# Shaping an antibody against a clostridial DUF4318 protein

An isoleucine sits on a helix of this target, a DUF4318 domain-containing protein from Clostridia, with lysines close by and a strand alongside. Our binder is an antibody Fv that spans this patch. All structures and binding effects described here are computed, not measured.

Target: MSKIVNNLLKKAFYIDLEDSLNYPSPKKICEAVTKYCIANKETFEIIKSSTPVTFRLDNTLYEATVGMARGGYILHCKEI

Starting design: VH: EVQLLESGGGLVRPGGSLRLSCAASEFILRKNAIVWVRQAPGKGLEWVSAIFPYAILTYYADSVKSRFTISRDNSKNTLYLQMNSLRAEDTAVYYCARLSIKRGNALDLWGRGTLVTVSS VL: QSVLTQPPSVSAAPGQKVAVSCSGSSSILEKYSVSWYQQLPGTAPKLLIYDDNKRASGIPDRFSGSKSGTSATLGITGLQTGDEADYYCGTMDIPHLSFVFGGGTRLTVL

Predicted structure:
Amino acid sequence: MSKIVNNLLKKAFYIDLEDSLNYPSPKKICEAVTKYCIANKETFEIIKSSTPVTFRLDNTLYEATVGMARGGYILHCKEI
Amino acid sequence: EVQLLESGGGLVRPGGSLRLSCAASEFILRKNAIVWVRQAPGKGLEWVSAIFPYAILTYYADSVKSRFTISRDNSKNTLYLQMNSLRAEDTAVYYCARLSIKRGNALDLWGRGTLVTVSS
Amino acid sequence: QSVLTQPPSVSAAPGQKVAVSCSGSSSILEKYSVSWYQQLPGTAPKLLIYDDNKRASGIPDRFSGSKSGTSATLGITGLQTGDEADYYCGTMDIPHLSFVFGGGTRLTVL
Repeated sequence: MSKIVNNLLKKAFYIDLEDSLNYPSPKKICEAVTKYCIANKETFEIIKSSTPVTFRLDNTLYEATVGMARGGYILHCKEI
Repeated sequence: EVQLLESGGGLVRPGGSLRLSCAASEFILRKNAIVWVRQAPGKGLEWVSAIFPYAILTYYADSVKSRFTISRDNSKNTLYLQMNSLRAEDTAVYYCARLSIKRGNALDLWGRGTLVTVSS
Repeated sequence: QSVLTQPPSVSAAPGQKVAVSCSGSSSILEKYSVSWYQQLPGTAPKLLIYDDNKRASGIPDRFSGSKSGTSATLGITGLQTGDEADYYCGTMDIPHLSFVFGGGTRLTVL
């Protein structure tokens, strides 16, 4: 299977930010990831707490990047 | 056995400092959310502080904010509560407890507590 | 003042049943999982109920939990003198990553 097809099959999801009007600090990103995992009853591990924030969830490694939705900032979490 | 054990309580004068320890057995502290909870004599339970897995997220009750610091030494599998500028109202039994994300954030494991008395 | 409100005391005879209530706001109690803790005299608290209605390991089925709207209830049937304790509801305030307890309810079995 080609590298391009494998990249298109990677897991991804979004995490809403409580303050979507300001660009989030690394601490706010880690906080949002933590609140998401806790709210969904998912155990997790923060691997890198500086930009780009990375974490493991359900044995999958994710990178959290800042995106835009509905005129505000949002986190895009994608498998790496 | 899986357990938490607090230590470091004692008698201290107002304005003094004290460091509590919470040692974990048979599970890894760093991978868990852990809280400090206190109970003044004859009173109910009061949440004091929390530390979340992998370390940069610490939180405090307003009553102790800026005076208390929660921290973790992963090599000793031990949690600390540094208490500064102690007041009479800080007199309590202090418990550490494990927060279980899988169990709806319930506190599923408690230590036996350590007594802190702040008195002239 | 406590975010979660419990009656200060309840009582009933051995063999009877009681309910311990815990009320709060819709932004906290209705939204987040409730847990219940037993504190026997002179001991540390222990978990009884988590996720509103699930018993912790080793807790007999005469302890039960429920939640409806902004009210949670701990039910105890077949009361025994060994059930005399303080009972606390608790929940996590996820937006603030903090934990809150009710004021506690003292159960007397007489």

Numbering is sequential along each chain. Antibody residues are labelled VH or VL, and unlabelled ones belong to the target.

That isoleucine, Ile38, starts out surrounded by VH Phe52, VH Ile101, VL Met92 and VL Ile94. CDR-H2 also reaches the strand from Phe44 to Ile46. Each step mutates the best design so far, called the parent.

## Step 1: VH F52H/VL L97I

For VH F52H/VL L97I, the predicted result is a large loss in binding relative to the parent. VH Phe52 normally rests against Thr34 and Ile38, and VL Leu97 against Lys35. The variant cannot be placed reliably, so blaming the more polar histidine is only a guess.

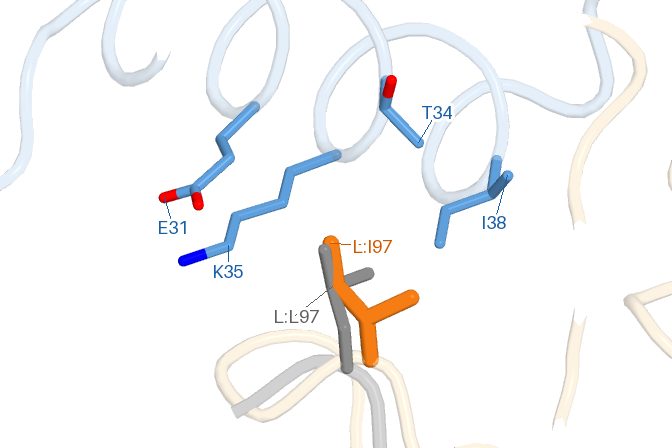
VL L97I near Glu31, Thr34, Lys35 and Ile38, with the old side chain gray, the new one orange and the target blue. Throughout, dashed lines are the polar contacts of just the one model drawn; the discussion ignores those that don't recur across predictions.

## Step 2: VH F52L/G104N

In this model, VH F52L/G104N appears to leave the antibody much worse at binding. VH Leu52 keeps Thr34 but no longer reaches Ile38. In CDR-H3, VH Asn104 leans on Lys41, which glycine only grazed. The lost hydrophobic contact may outweigh that addition.

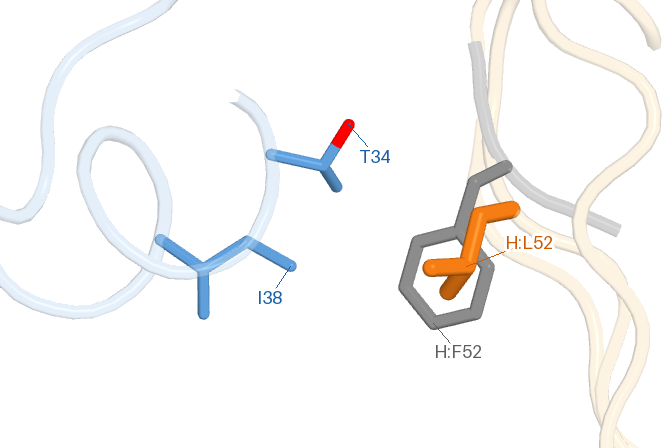
VH F52L beside Thr34 and Ile38.

## Step 3: VH Y54L/L57K

As I read the prediction, VH Y54L/L57K is a major loss for binding. The parent's VH Tyr54 covers Glu45 and Ile46, while VH Leu57 lies along Lys27, Cys30, Glu31 and Thr34. No dependable complex emerges, though a lysine could be unwelcome so near Lys27.

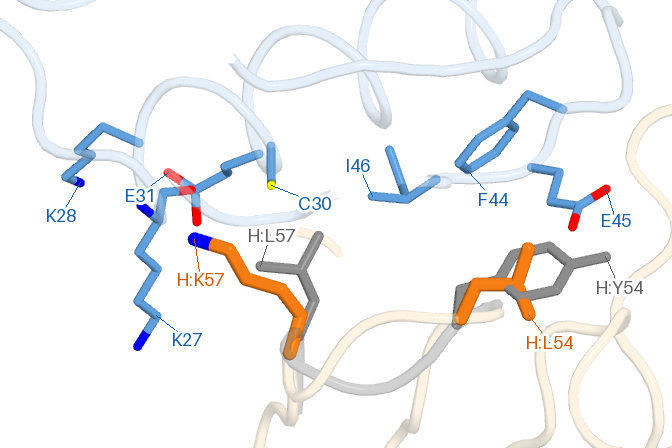
VH Y54L/L57K laid onto the parent's pose, near Lys27, Cys30, Glu31, Glu45 and Ile46.

## Step 4: VH Y54A/VL M92F

The computed outcome of VH Y54A/VL M92F is a gain in binding. VH Ala54 keeps Ile46 and gives up Glu45, which now forms a salt bridge with VH Arg30 and touches VH Lys31. VH Ile56 also reaches Lys27. In CDR-L3, VL Phe92 takes over methionine's contact with Ile38.

Removing the tyrosine may open Glu45 to CDR-H1, and a rigid ring may cover Ile38 better, but their effects cannot be separated. Both carry forward.

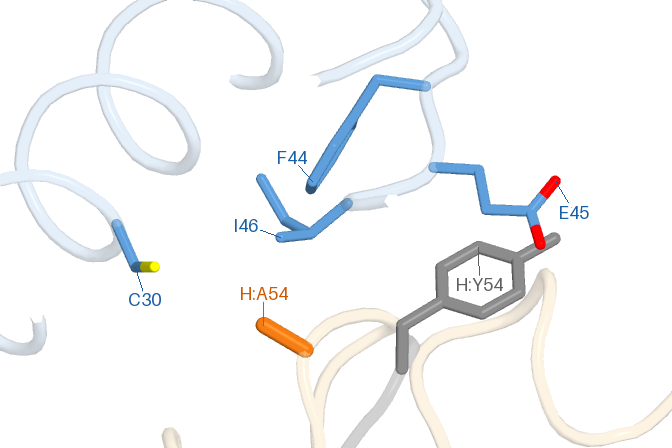
VH Y54A beside Phe44, Glu45 and Ile46.

## Step 5: VL I94E/P95V

The modelled grip of VL I94E/P95V loosens sharply. In the parent, VL Ile94 nestles among Lys35, Ile38 and Ala39, and the VL Pro95 backbone hydrogen-bonds to Lys35. The variant's position is uncertain. A charge on this greasy patch could hurt, as could losing proline's restraint on the loop.

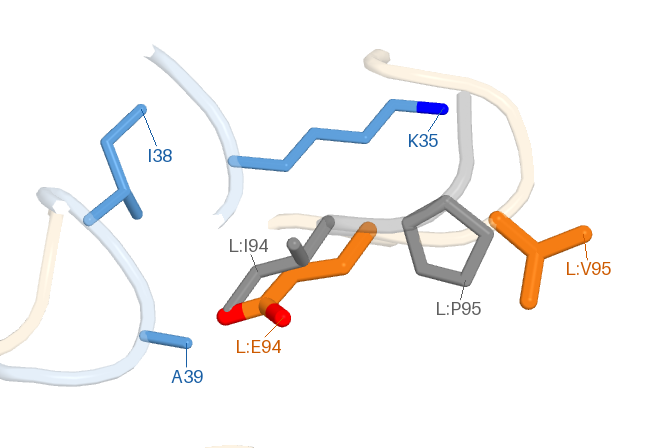
VL I94E/P95V laid onto the parent's pose, near Lys35, Ile38 and Ala39.

## Step 6: VH A55E/VL S33D

For VH A55E/VL S33D, predicted affinity rises. In CDR-L1, VL Asp33 makes a salt bridge to Lys41 where serine had no stable contact, joining VL Asp51 on that lysine. VH Glu55, like the alanine before it, has no lasting partner, although VH Ile56 gains Ser49. The salt bridge is the likelier explanation, and both mutations join the parent.

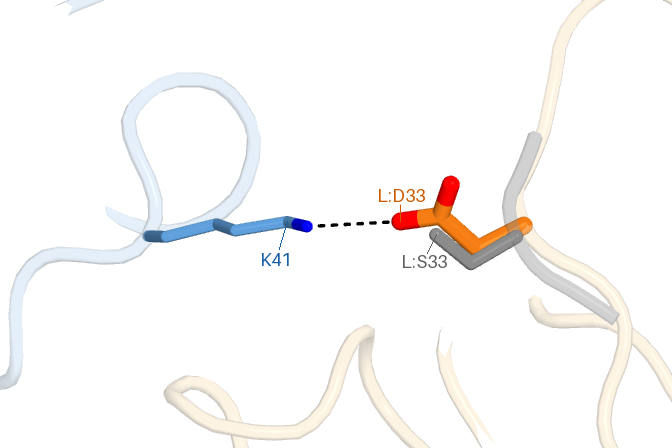
VL S33D beside Lys41.

## Step 7: VH P53Y/VL P95Y

For VH P53Y/VL P95Y, the computed result is a loss in binding. VH Tyr53 keeps Phe44 and adds Thr34, but proline's backbone hydrogen bond with Ile46 disappears. VH Ile56 and VH Leu57 shed contacts too. VL Tyr95 retains the bond to Lys35 and reaches Glu18, apparently too little to offset a disturbed CDR-H2.

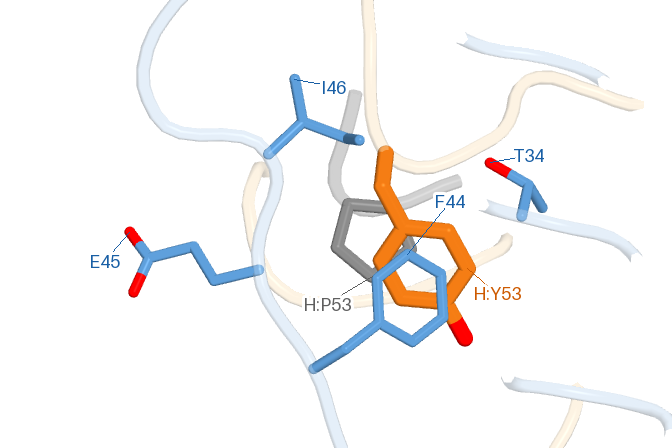
VH P53Y near Thr34, Phe44, Glu45 and Ile46.

## Step 8: VH F52L/VL F92L

In this model, VH F52L/VL F92L appears to leave the antibody a weaker binder. VH Leu52 again holds Thr34 and misses Ile38. VL Leu92 still meets Ile38, but VL Ile94 loses Ala39. Together with step 2, this suggests that VH position 52 needs phenylalanine's reach.

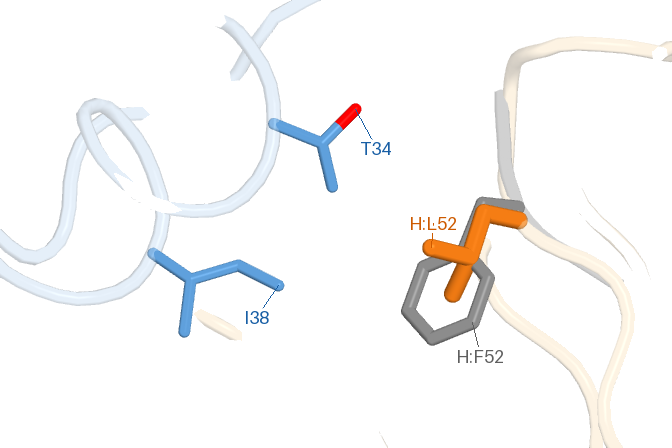
VH F52L next to Thr34 and Ile38.

## Step 9: VH P53E/A54P

I read VH P53E/A54P as a predicted loss for binding. VH Glu53 hydrogen-bonds to the Ile46 backbone, but gives up Phe44 and puts a negative charge beside Glu45. VH Pro54 touches Ile46 as alanine did, while VH Ile56 loses Ser49. Trading hydrophobic contact for repulsion is a plausible cause.

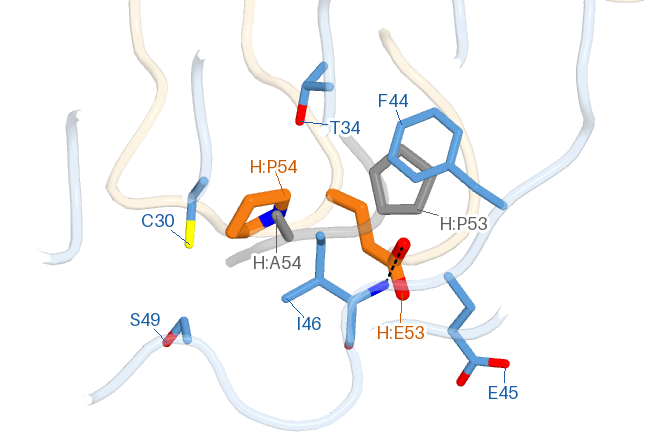
VH P53E/A54P near Phe44, Glu45, Ile46 and Ser49.

## Step 10: VH I101L/G104N

The modelled outcome of VH I101L/G104N is a steep loss of binding. VH Ile101 fits among Ile38, Lys41, Glu42 and Phe44, whereas leucine keeps only Phe44. Hydrogen bonds from VH Pro53 to Ile46 and VH Lys102 to Lys41 also go.

Isoleucine's branching seems to matter. However, VH Asn104, which merely brushes Lys41 here, also features in step 2 and may share the blame.

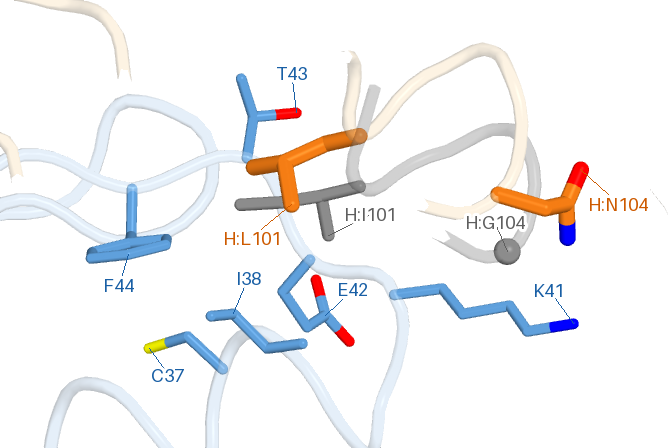
VH I101L/G104N near Ile38, Lys41, Glu42 and Phe44.

## Step 11: VH I56Y/Y59L

The predicted grip of VH I56Y/Y59L loosens. VH Ile56 lies against Lys27, Cys30 and Ser49, but tyrosine only skims Ser49. VH Leu59 lacks the hydroxyl that bonded to Glu31 and has no stable contact. VH Leu57 also slips off Lys27 and Cys30, so the loss may be spread along the helix.

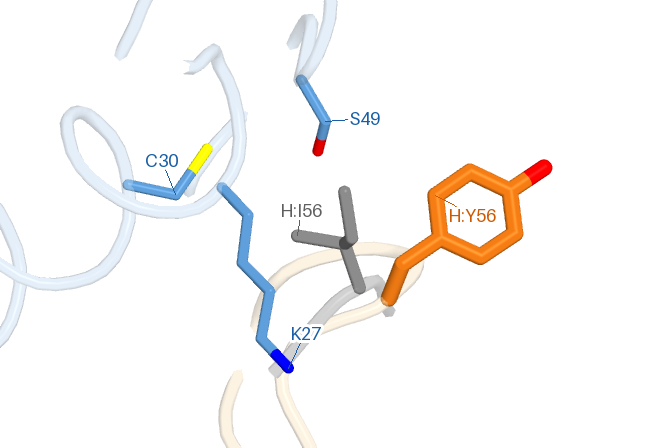
VH I56Y near Lys27, Cys30 and Ser49.

## Step 12: VH I56N/N105S

For VH I56N/N105S, computed affinity rises. VH Asn56 gives up isoleucine's contacts, VH Leu57 loses Cys30, and VH Ser105 grazes Ile38 just as asparagine did. Meanwhile, VH Lys102 swaps its hydrogen bond to the Lys41 backbone for a salt bridge with Asp58. That may help, but contacts at the mutated positions do not explain the gain. Both mutations carry forward.

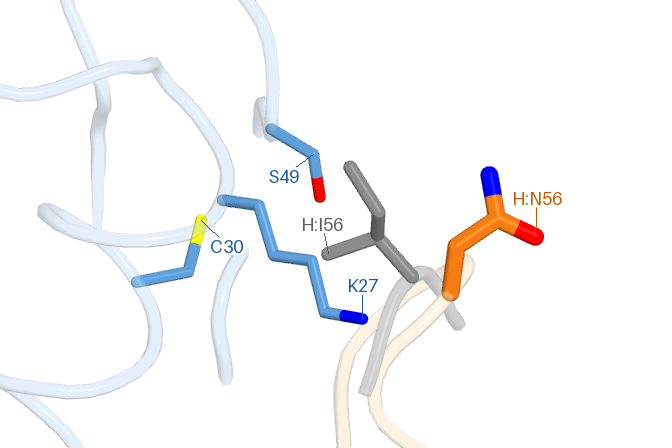
VH I56N near Lys27, Cys30 and Ser49.

## Step 13: VH A54P/I101S

For VH A54P/I101S, the predicted result is a large loss in binding. VH Ser101 keeps Phe44 and hydrogen-bonds to the Glu42 backbone, but abandons Ile38 and Lys41. VH Pro54 still touches Ile46, yet VH Arg30 and VH Pro53 lose their hydrogen bonds to it. Serine is probably too small, and the added proline may distort CDR-H2.

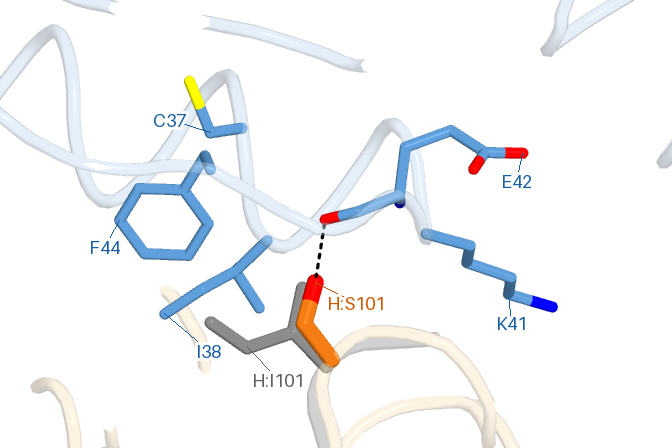
VH I101S near Ile38, Lys41, Glu42 and Phe44, with the parent laid onto the new pose.

## Step 14: VH Y59V/S105E

In this model, VH Y59V/S105E appears to leave the antibody far worse at binding. VH Val59 loses Glu31, echoing step 11. VH Glu105 presses against Ile38, which serine hardly met, and the VH Lys102 bridge to Asp58 breaks. Both the missing hydrogen bond and a charge against a hydrophobic residue could contribute.

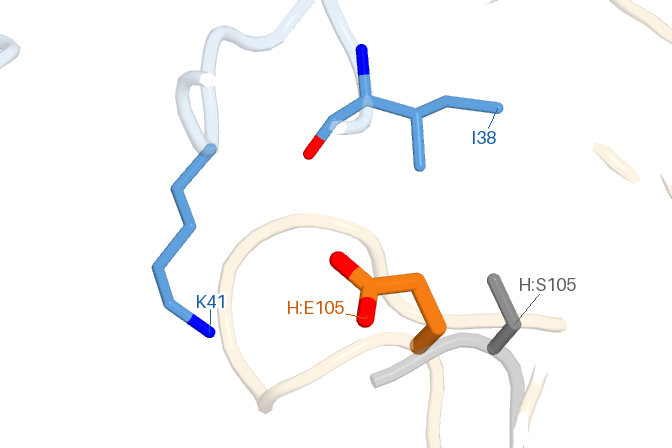
VH S105E beside Ile38 and Lys41.

## Step 15: VH K31I/L57R

By my reading, VH K31I/L57R is a heavy loss for predicted binding. The parent's VH Lys31 lightly touches Phe44 and Glu45, while VH Leu57 rests on Lys27 and Thr34. As in step 3, a variant with a positive charge at VH position 57 finds no trustworthy placement, though removing a lysine near Glu45 may also matter.

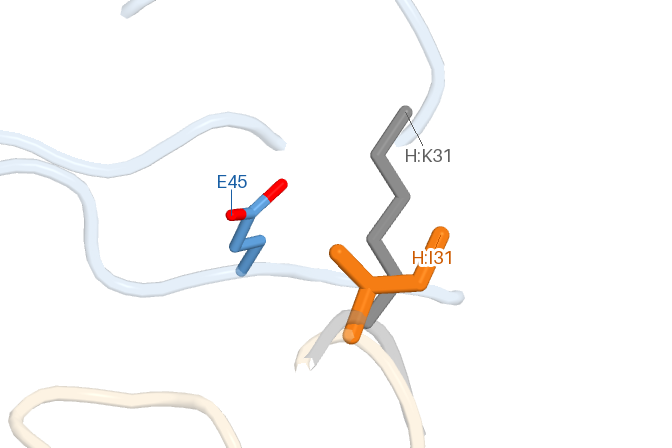
VH K31I laid onto the parent's pose, beside Glu45.

## Step 16: VH E55R/L57E

The computed outcome of VH E55R/L57E is a loss of binding. VH Glu57 touches Cys30 and hydrogen-bonds to Thr34 but leaves Lys27, and VH Arg55 loses a faint contact with Ser49. The links from VH Tyr59 to Glu31, VH Arg30 to Ile46 and VH Lys102 to Asp58 also break. VH position 57 may simply prefer an uncharged side chain.

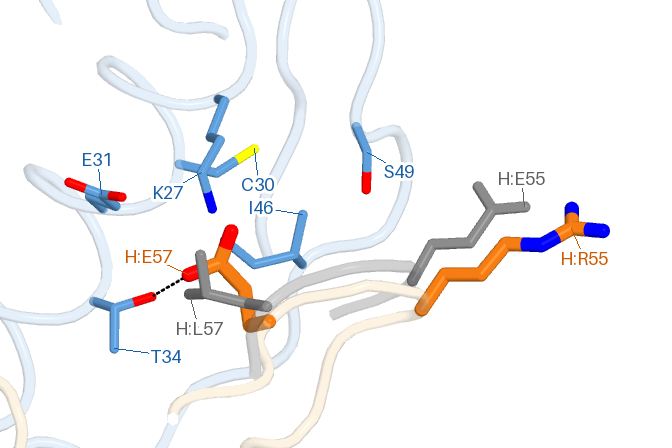
VH E55R/L57E near Lys27, Cys30, Glu31, Thr34 and Ser49.

## What this target wants

The best design comes from step 12 and combines VH Y54A/A55E/I56N/N105S with VL S33D/M92F. Its interface is modelled with confidence, and it is predicted to bind far better than the start.

Final design: VH: EVQLLESGGGLVRPGGSLRLSCAASEFILRKNAIVWVRQAPGKGLEWVSAIFPAENLTYYADSVKSRFTISRDNSKNTLYLQMNSLRAEDTAVYYCARLSIKRGSALDLWGRGTLVTVSS VL: QSVLTQPPSVSAAPGQKVAVSCSGSSSILEKYDVSWYQQLPGTAPKLLIYDDNKRASGIPDRFSGSKSGTSATLGITGLQTGDEADYYCGTFDIPHLSFVFGGGTRLTVL

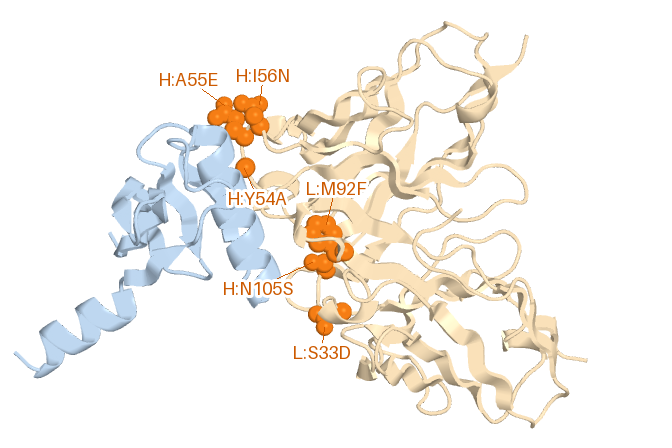
The final complex, with the target pale blue, the antibody pale orange and side chains changed from the start as orange spheres.

The predictions favor a hydrophobic collar around Ile38: phenylalanines at VH 52 and VL 92, and isoleucines at VH 101 and VL 94. Along the helix, they favor VH Leu57 against Thr34, VH Tyr59 bonded to Glu31, and VL Pro95 and VL Leu97 at Lys35. By the strand, they favor VH Pro53 followed by a small alanine.

Charges fare best with opposite partners: VL Asp33 and VL Asp51 with Lys41, VH Arg30 with Glu45, and VH Lys102 with Asp58.

Mutations come in pairs throughout, so individual preferences remain inferences. With that caveat, the predictions argue against charges at VH 57, acids beside Ile38 or Glu45, proline at VH 54, asparagine at VH 104, and even conservative leucine swaps at VH 52 and VH 101.